# Editing a nanobody against enterobactin synthase component D

## The starting design

The starting design was a nanobody (VHH) of 114 residues, modelled against bacterial enterobactin synthase component D. All structures were computed, and every verdict on binding came from a prediction about the interface, with nothing measured.

Target sequence: MQIDSPIPRNPDTREPLWPDGVVGSITHSGKWAVAVVASVSEIAAIGIDVEQIKRSINPGIARLVCTEDETAWLESLDSAQADLGLKAIFSAKESIYKCLFPRCRVPLTFQDATIALLPDWNGFHFQLHCLCPPLIIEQEARLEGVLRLSRQTILSGVFIKSMKSTG

Starting nanobody: QVQLVESGGGLVQAGGSLRLSCAASGSISGFRARGWYRQAPGKQRELVAAILRNGRLFYADSVKGRFTLSRDNAKNTVYLQMNSLKPEDTAVYYCNVWLRNEYWGQGTQVTVSS

Predicted structure:
């Protein structure tokens, strides 16, 4: 997979300011920067995250990020896969947070979601343990996301499609 | 760049108290977690206490009830109040801020004599 540097319309200095009718998300890790944009008529909310596969992660972070179920799953994997799985779980949770936080008004933390990766690690499902965010209800959103693994990066995304608004 | 300045370590008798401080310079807006780790000789570095951006606190089981993490946002500083200290709390204590990357302090020695 090749990751290009998409052109955001309003580069993020602190928080992206998207034009009217546009939603988007920006993520950075090491030398990588990724941005996505979409029309609000098609996508109600979006969040993405990129992580470096070779970046060292402090073991204490796992205790902050993972629920009991996720910890048990990671412990079932060998050491290399467990490290990759932790990064995938973390990335997924960052995408969920970025997707939901602007609209949900309740700050989410890592323990507010449990991630289940698909067998091929090309996507994930998730459960939310907080009150159901209004955006999820209003758009009848599926609690799922996508993953893309390359040689150097993990890229995740969560998208909430807009309900058809026909007059 | 983020720089972390630790203070408050030292030598104390068992049962005593110390308060560690960690002031951050530079922007840490959007931090994921910040707090304290420790490393005793011959041991791996372990998480002691952390505060998440939403204010939720984490404590290692070995320090619950004895250590209290707090912060002063105006000073961009976190504090670790360590009470009822035991010899097994002897370690180098490191301040940590987790933004996109992790930032670490130089470490401050805490020694608890029996």
């Amino acid at each position: 997979m090749q990751i290009d540097s998409p052109i955001p319309r309003n580069p993020d200095t602190r928080e992206p300011l998207w034009p009217d009718g546009v939603v988007g998300s920006i993520t950075h890790s090491g030398k990588w920067a990724v941005a996505v944009v979409a029309s609000v008529s098609e996508i109600a909310a979006i969040g993405i995250d990129v992580e470096q596969i070779k970046r060292s992660i402090n073991p204490g972070i796992a205790r902050l990020v993972c629920t009991e179920d996720e910890t048990a799953w990671l412990e079932s994997l060998d050491s290399a896969q467990a490290d990759l799985g932790l990064k995938a779980i973390f990335s997924a949770k960052e995408s969920i947070y970025k997707c939901l936080f602007p609209r949900c008004r309740v700050p989410l933390t890592f323990q507010d979601a449990t991630i289940a990766l698909l067998p091929d690690w090309n996507g994930f499902h998730f459960q939310l343990h907080c009150l159901c965010p209004p955006l999820i209800i209003e758009q009848e959103a599926r609690l799922e996301g996508v993953l893309r693994l390359s040689r150097q990066t993990i890229l995740s995304g969560v998208f909430i499609k807009s309900m058809k608004s026909t007059g | 760049q983020v720089q972390l300045v630790e203070s408050g370590g030292g030598l104390v008798q068992a049962g005593g108290s110390l308060r560690l401080s960690c002031a951050a310079s530079g922007s840490i807006s959007g931090f994921r977690a910040r707090g304290w780790y420790r490393q005793a000789p011959g041991k791996q570095r372990e998480l002691v206490a952390a505060i998440l951006r939403n204010g939720r606190l984490f404590y290692a089981d070995s320090v619950k009830g004895r250590f209290t993490l707090s912060r002063d946002n105006a000073k961009n500083t976190v504090y670790l109040q360590m009470n009822s200290l035991k010899p097994e709390d002897t370690a180098v204590y490191y301040c940590n801020v987790w933004l996109r990357n992790e930032y670490w302090g130089q470490g401050t020695q805490v020694t608890v004599s029996s």

Residues are numbered sequentially along each chain, not by an antibody convention.

The nanobody met the target with all three CDR loops and part of its framework. Binder L47, A50, L52 and F58 gathered around L64 on a target helix, while W98 of CDR3 lay against target I61, V65, F90 and F110. Binder Y37, E102 and W104 surrounded the target loop residue N58, and binder N101 hydrogen-bonded to target R55. Salt bridges joined binder R32 to target E94 and binder R56 to target D112.

Each mutant was made from the working design, the best one found up to that point, and compared with it.

## Mutant 1: R100G

R100G was predicted to be severely damaging. In CDR3, R100 had rested against target H28 and hydrogen-bonded to its backbone. With glycine there, the nanobody could not be placed reliably on the target. Losing that side chain and loosening the loop may both have mattered in this background. The starting sequence remained the working design.

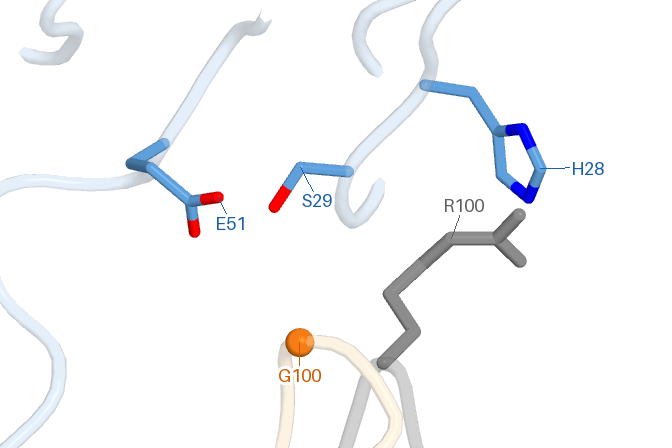
R100G near target H28, S29 and E51, with the old side chain in gray, the new one in orange and target residues in blue. Here and below, any dashes link polar atoms that lie close in one sampled model; the description keeps to bonds found in a majority of the models.

## Mutant 2: R32F + L52E + R100G

R32F + L52E + R100G was expected to be a stronger binder, and it became the working design. In CDR1, R32 had touched target F90 and formed a salt bridge with E94. F32 gave up the charge pair but lay against F90, E94 and F110, setting an aromatic ring beside two others. In CDR2, the leucine's contact with target L64 gave way to a glutamate that hydrogen-bonded to T109 and touched F110. G100 bonded through its backbone to target R55, and binder Y37 gained contact with target G60.

This mutant could not divide the credit among its edits. It did show that an edit predicted to be very harmful alone could belong to a favorable combination.

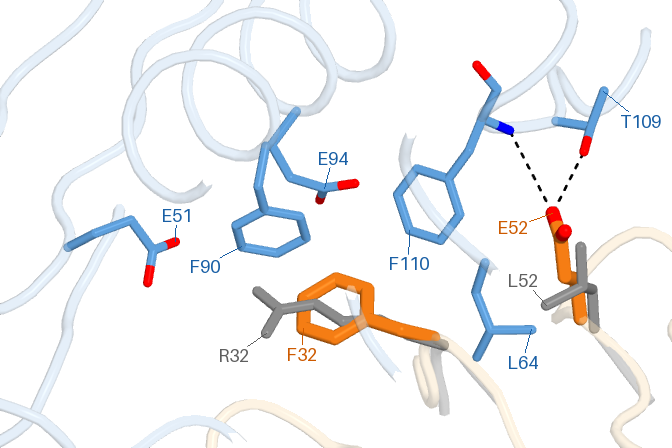
R32F + L52E among target E51, L64, F90, E94, T109 and F110.

## Mutant 3: G100R

With G100R, predicted affinity was lower. The restored arginine touched target H28 again and kept the backbone hydrogen bond to R55, although its original bond to the H28 backbone did not return. The contacts alone did not explain the decline. Evidently the preferred residue at position 100 depended on the edits at 32 and 52, one or both, and G100 was kept.

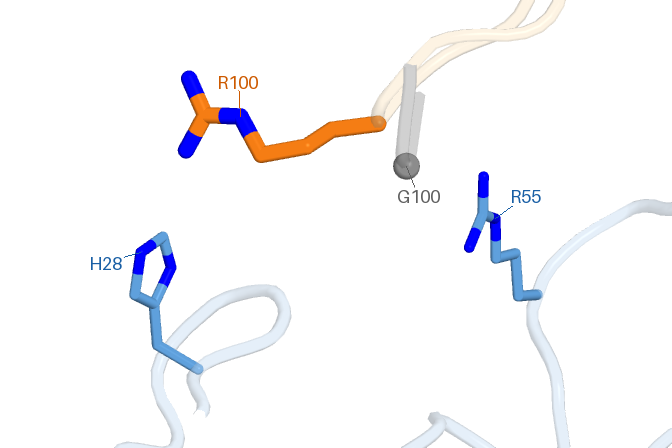
G100R beside target H28 and R55.

## Mutant 4: N54D

N54D was expected to reduce affinity sharply. N54, in CDR2, had lain against P107 and T109 of a target loop, and the aspartate version had no dependable placement. The two side chains are nearly the same size, so charge was the likely cause: a carboxylate is costly to strip of water, and this stretch offered no positive side chain in return. The edit was dropped.

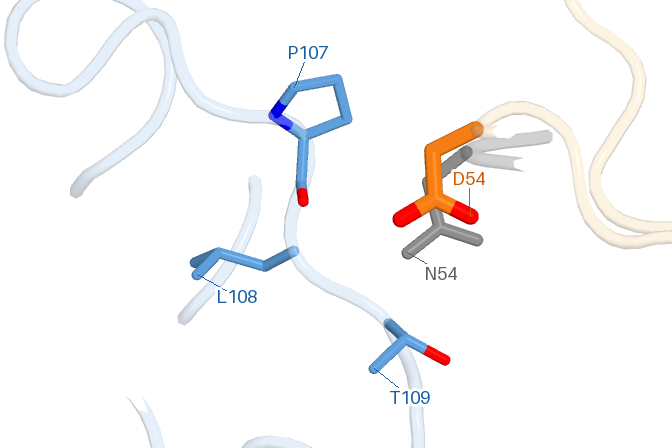
N54D, laid onto the earlier design's pose, with target P107, L108 and T109.

## Mutant 5: R53Y

The R53Y mutant was expected to be a much weaker binder. In the working design, R53 of CDR2 formed a salt bridge with target E94 and leaned on Y97. Tyrosine could not supply that charge, and no convincing complex emerged. With R32 already gone, R53 may have become the essential partner for E94, and it was retained.

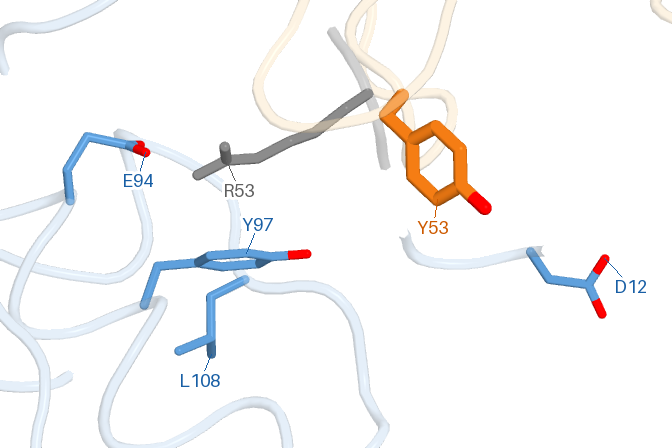
R53Y, superimposed on the earlier design's pose, near target D12, E94, Y97 and L108.

## Mutant 6: E52R + R53I + R56E

Predicted affinity was far lower for E52R + R53I + R56E. These CDR2 edits reversed the charges of E52, which had met target T109 and F110, and of R56, which had touched T109. They also removed the arginine paired with target E94. The binding mode became uncertain. Losing R53 might have been enough, but the effects could not be separated, and all three edits were discarded.

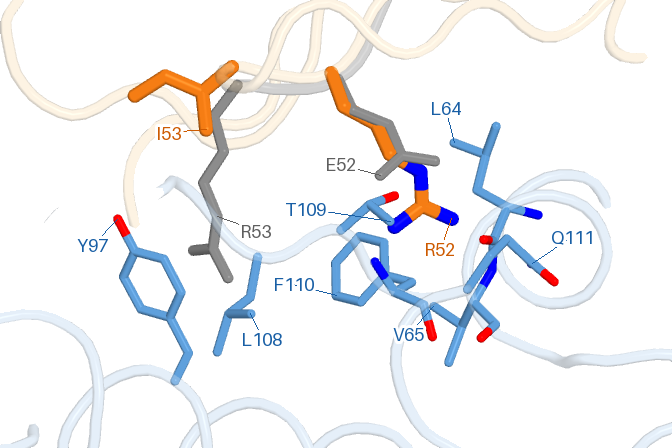
E52R + R53I, laid onto the earlier design's pose, with target L64, V65, Y97 and L108 through Q111.

## Mutant 7: W98L

W98L was predicted to be highly damaging. The CDR3 tryptophan had spanned a hydrophobic patch formed by target I61, V65, F90 and F110, and without it the nanobody found no settled position. Leucine is also hydrophobic, but it probably could not cover the surface reached by the broad indole ring. W98 stayed.

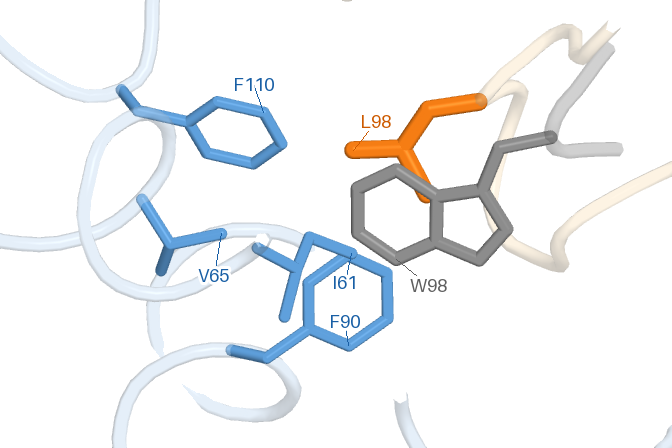
W98L facing target I61, V65, F90 and F110.

## Mutant 8: A50V

A50V was expected to reduce affinity greatly. The methyl group of A50, in CDR2, had sat against target L64, and the valine mutant yielded no trustworthy pose. Branching so close to the backbone may have crowded L64 or disturbed neighboring binder residues. A hydrophobic contact need not have room for a larger side chain, and alanine was kept.

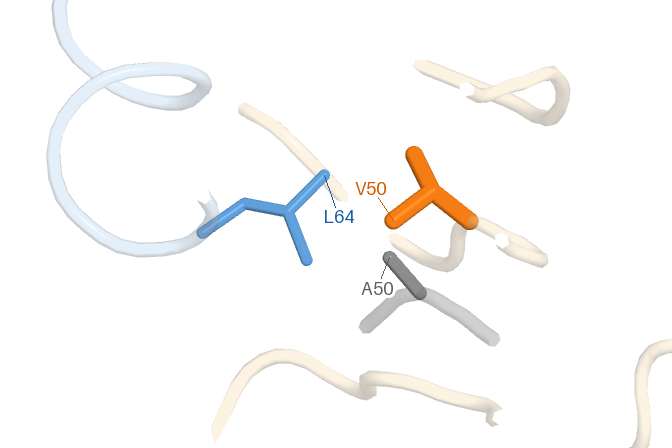
A50V next to target L64.

## Mutant 9: S29Y + R53L + N101R

S29Y + R53L + N101R was expected to give a far weaker binder. S29 in CDR1 had only grazed target D12 and R14, whereas R53 had paired with target E94 and N101 in CDR3 had bonded to target R55. The mutant could not be positioned with confidence. Removing a salt bridge and putting one arginine near another were both plausible causes, though neither was isolated here. The working design was unchanged.

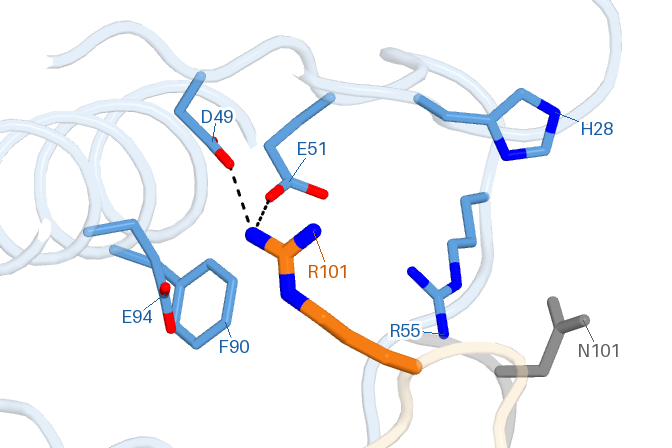
N101R with target H28, D49, E51, R55, F90 and E94.

## Mutant 10: G30Q + N101Y + E102N

The combination G30Q + N101Y + E102N was predicted to be very damaging. G30 in CDR1 had made no consistent contact. In CDR3, N101 had bonded to target R55, while E102 had bonded to N58 and touched I61. No reliable arrangement survived the edits. Disruption of this polar network was one possibility, and a change in CDR1 shape was another. None of the edits was carried forward.

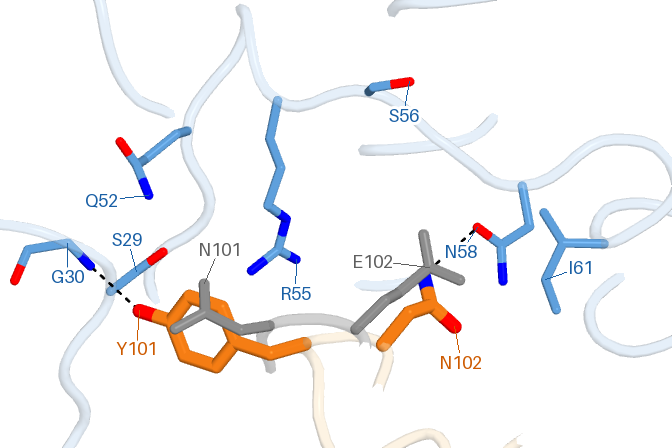
N101Y + E102N near target S29, G30, Q52, R55, S56, N58 and I61.

## Mutant 11: N101D

N101D was expected to enhance affinity. The hydrogen bond to target R55 became a salt bridge, binder E102 gained a hydrogen bond to the backbone of target N58, and binder W104 regained contact with N58. The same amide-to-acid swap had fared badly at position 54, but here a positive partner was within reach, which probably made the difference. D101 joined the working design.

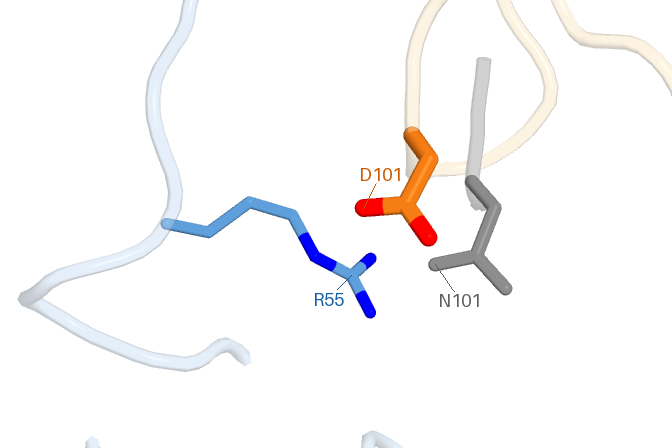
N101D beside target R55.

## Mutant 12: E52L

Predicted affinity was lower with E52L. In the working design E52 touched target F110, while the restored leucine met L64 and T109 instead. Binder N54 gained a bond to the backbone of target P107 and binder R56 a salt bridge with target D112, but binder E102 lost its bond to the N58 backbone. These exchanges gave no clear explanation. The reversal nevertheless supported glutamate over leucine in this background, and E52 remained.

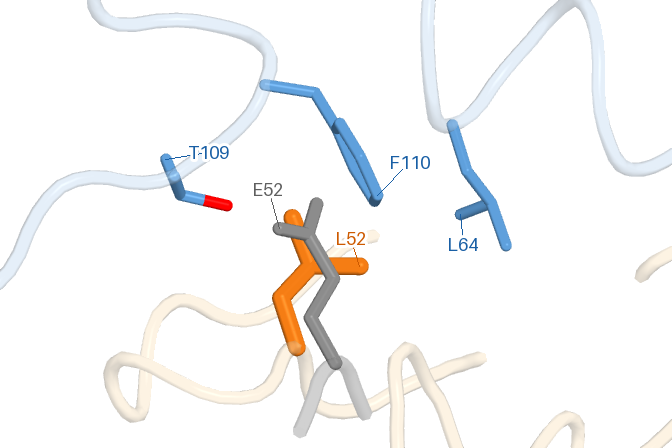
E52L with target L64, T109 and F110.

## Mutant 13: D101W

D101W was expected to produce a much weaker binder. It removed the salt bridge to target R55 and left the pose unresolved. Neutral asparagine had been workable here, so the bulk of tryptophan probably added to the cost of losing the charge. Aspartate was retained.

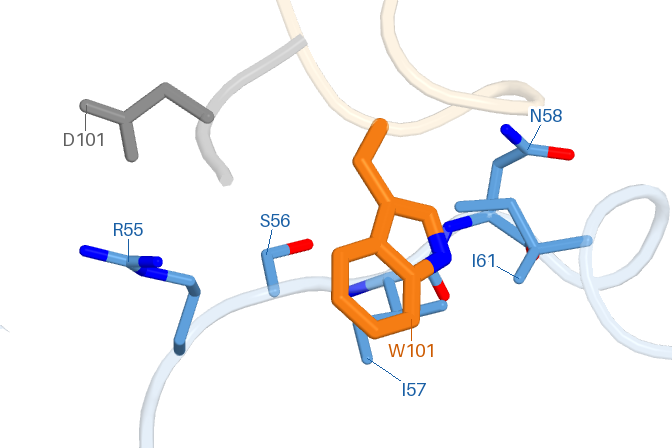
D101W, overlaid on the earlier design's pose, near target R55, S56, I57, N58 and I61.

## Mutant 14: N54F

N54F was predicted to be advantageous. The asparagine had touched target P107 and T109 and hydrogen-bonded to the L108 backbone. Phenylalanine gave up that bond and settled against Y97, P107 and L108. Binder R53 lost its contact with Y97, and binder Y37 its contact with target G60. Together with N54D, this suggested a largely nonpolar site that rewarded a ring and disfavored negative charge. F54 entered the working design.

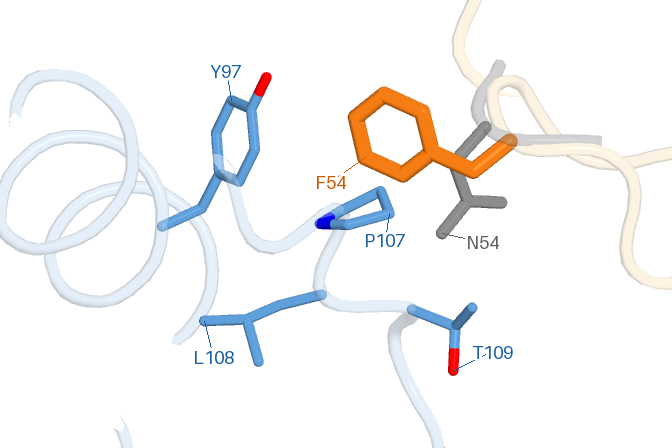
N54F among target Y97, P107, L108 and T109.

## Mutant 15: D101E

D101E was predicted to be tolerated, with essentially no change in affinity. The longer glutamate only brushed target R55, where aspartate had formed a salt bridge. Negative charge near the arginine may therefore have mattered more than exact pairing geometry. The working design kept D101.

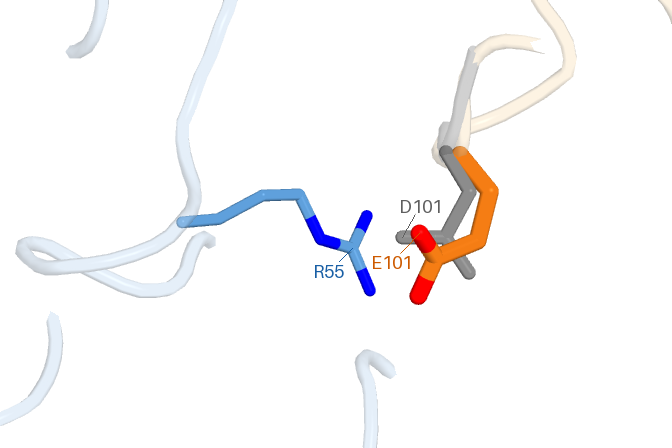
D101E next to target R55.

## Mutant 16: F58Y

For F58Y, predicted affinity was about the same. Either ring at this CDR2 position lay against target R63 and L64, and the added hydroxyl made no new hydrogen bond. The shared ring appeared to do the work, and F58 was left in place.

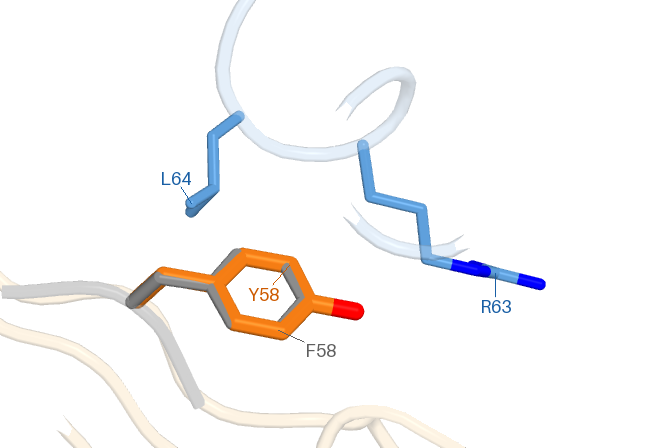
F58Y against target R63 and L64.

## Mutant 17: R53V

R53V was expected to reduce affinity drastically. Although R53 no longer touched target Y97, it still paired with E94, and the valine mutant had no credible pose. A small replacement had now fared as poorly as the large tyrosine, which pointed to a need for arginine's charge and reach. The edit was rejected.

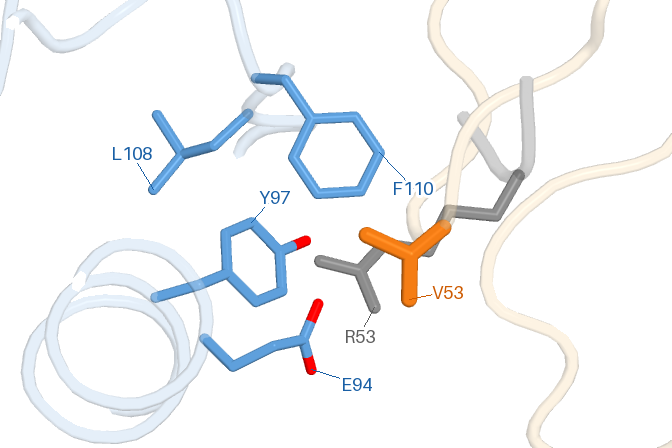
R53V near target E94, Y97, L108 and F110.

## The final design

The best design overall was mutant 14, carrying R32F + L52E + N54F + R100G + N101D. Its interface was modelled with confidence, and it was expected to be a much stronger binder than the starting nanobody.

Final nanobody: QVQLVESGGGLVQAGGSLRLSCAASGSISGFFARGWYRQAPGKQRELVAAIERFGRLFYADSVKGRFTLSRDNAKNTVYLQMNSLKPEDTAVYYCNVWLGDEYWGQGTQVTVSS

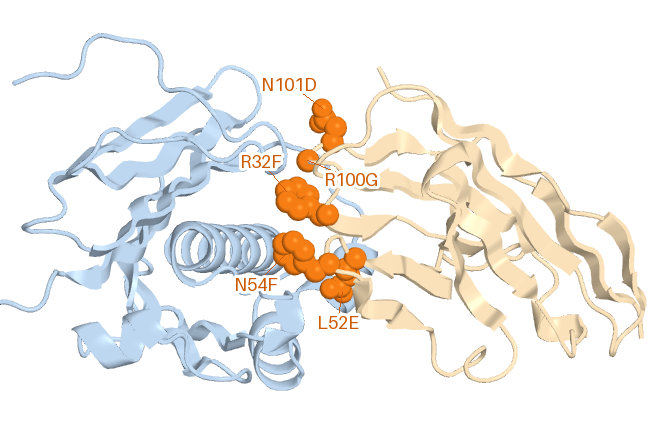
The whole final complex, with the target in pale blue, the binder in pale orange and the side chains that differ from the start as orange spheres.

## What this target wants from a binder

The predictions favored hydrophobic side chains sized to their sites. Binder W98 covered target I61, V65, F90 and F110, and F54 fitted against target Y97, P107 and L108. Binder F32 also met F90 and F110, though its contribution was never isolated. Around target L64, the predictions favored a small alanine at binder position 50 and accepted either phenylalanine or tyrosine at 58.

They also favored complementary charges: arginine at binder position 53 for target E94, and an acidic residue at 101 near target R55. Binder Y37, E102 and W104 enclosed target N58, but none was tested alone. Glutamate was preferred to leucine at 52 in the edited design, and glycine at 100 was favored only once positions 32 and 52 had changed.

The edits to avoid, by these predictions, were replacing R53 with an uncharged residue, shrinking W98, enlarging A50, placing an acid at 54 and putting a bulky ring at 101.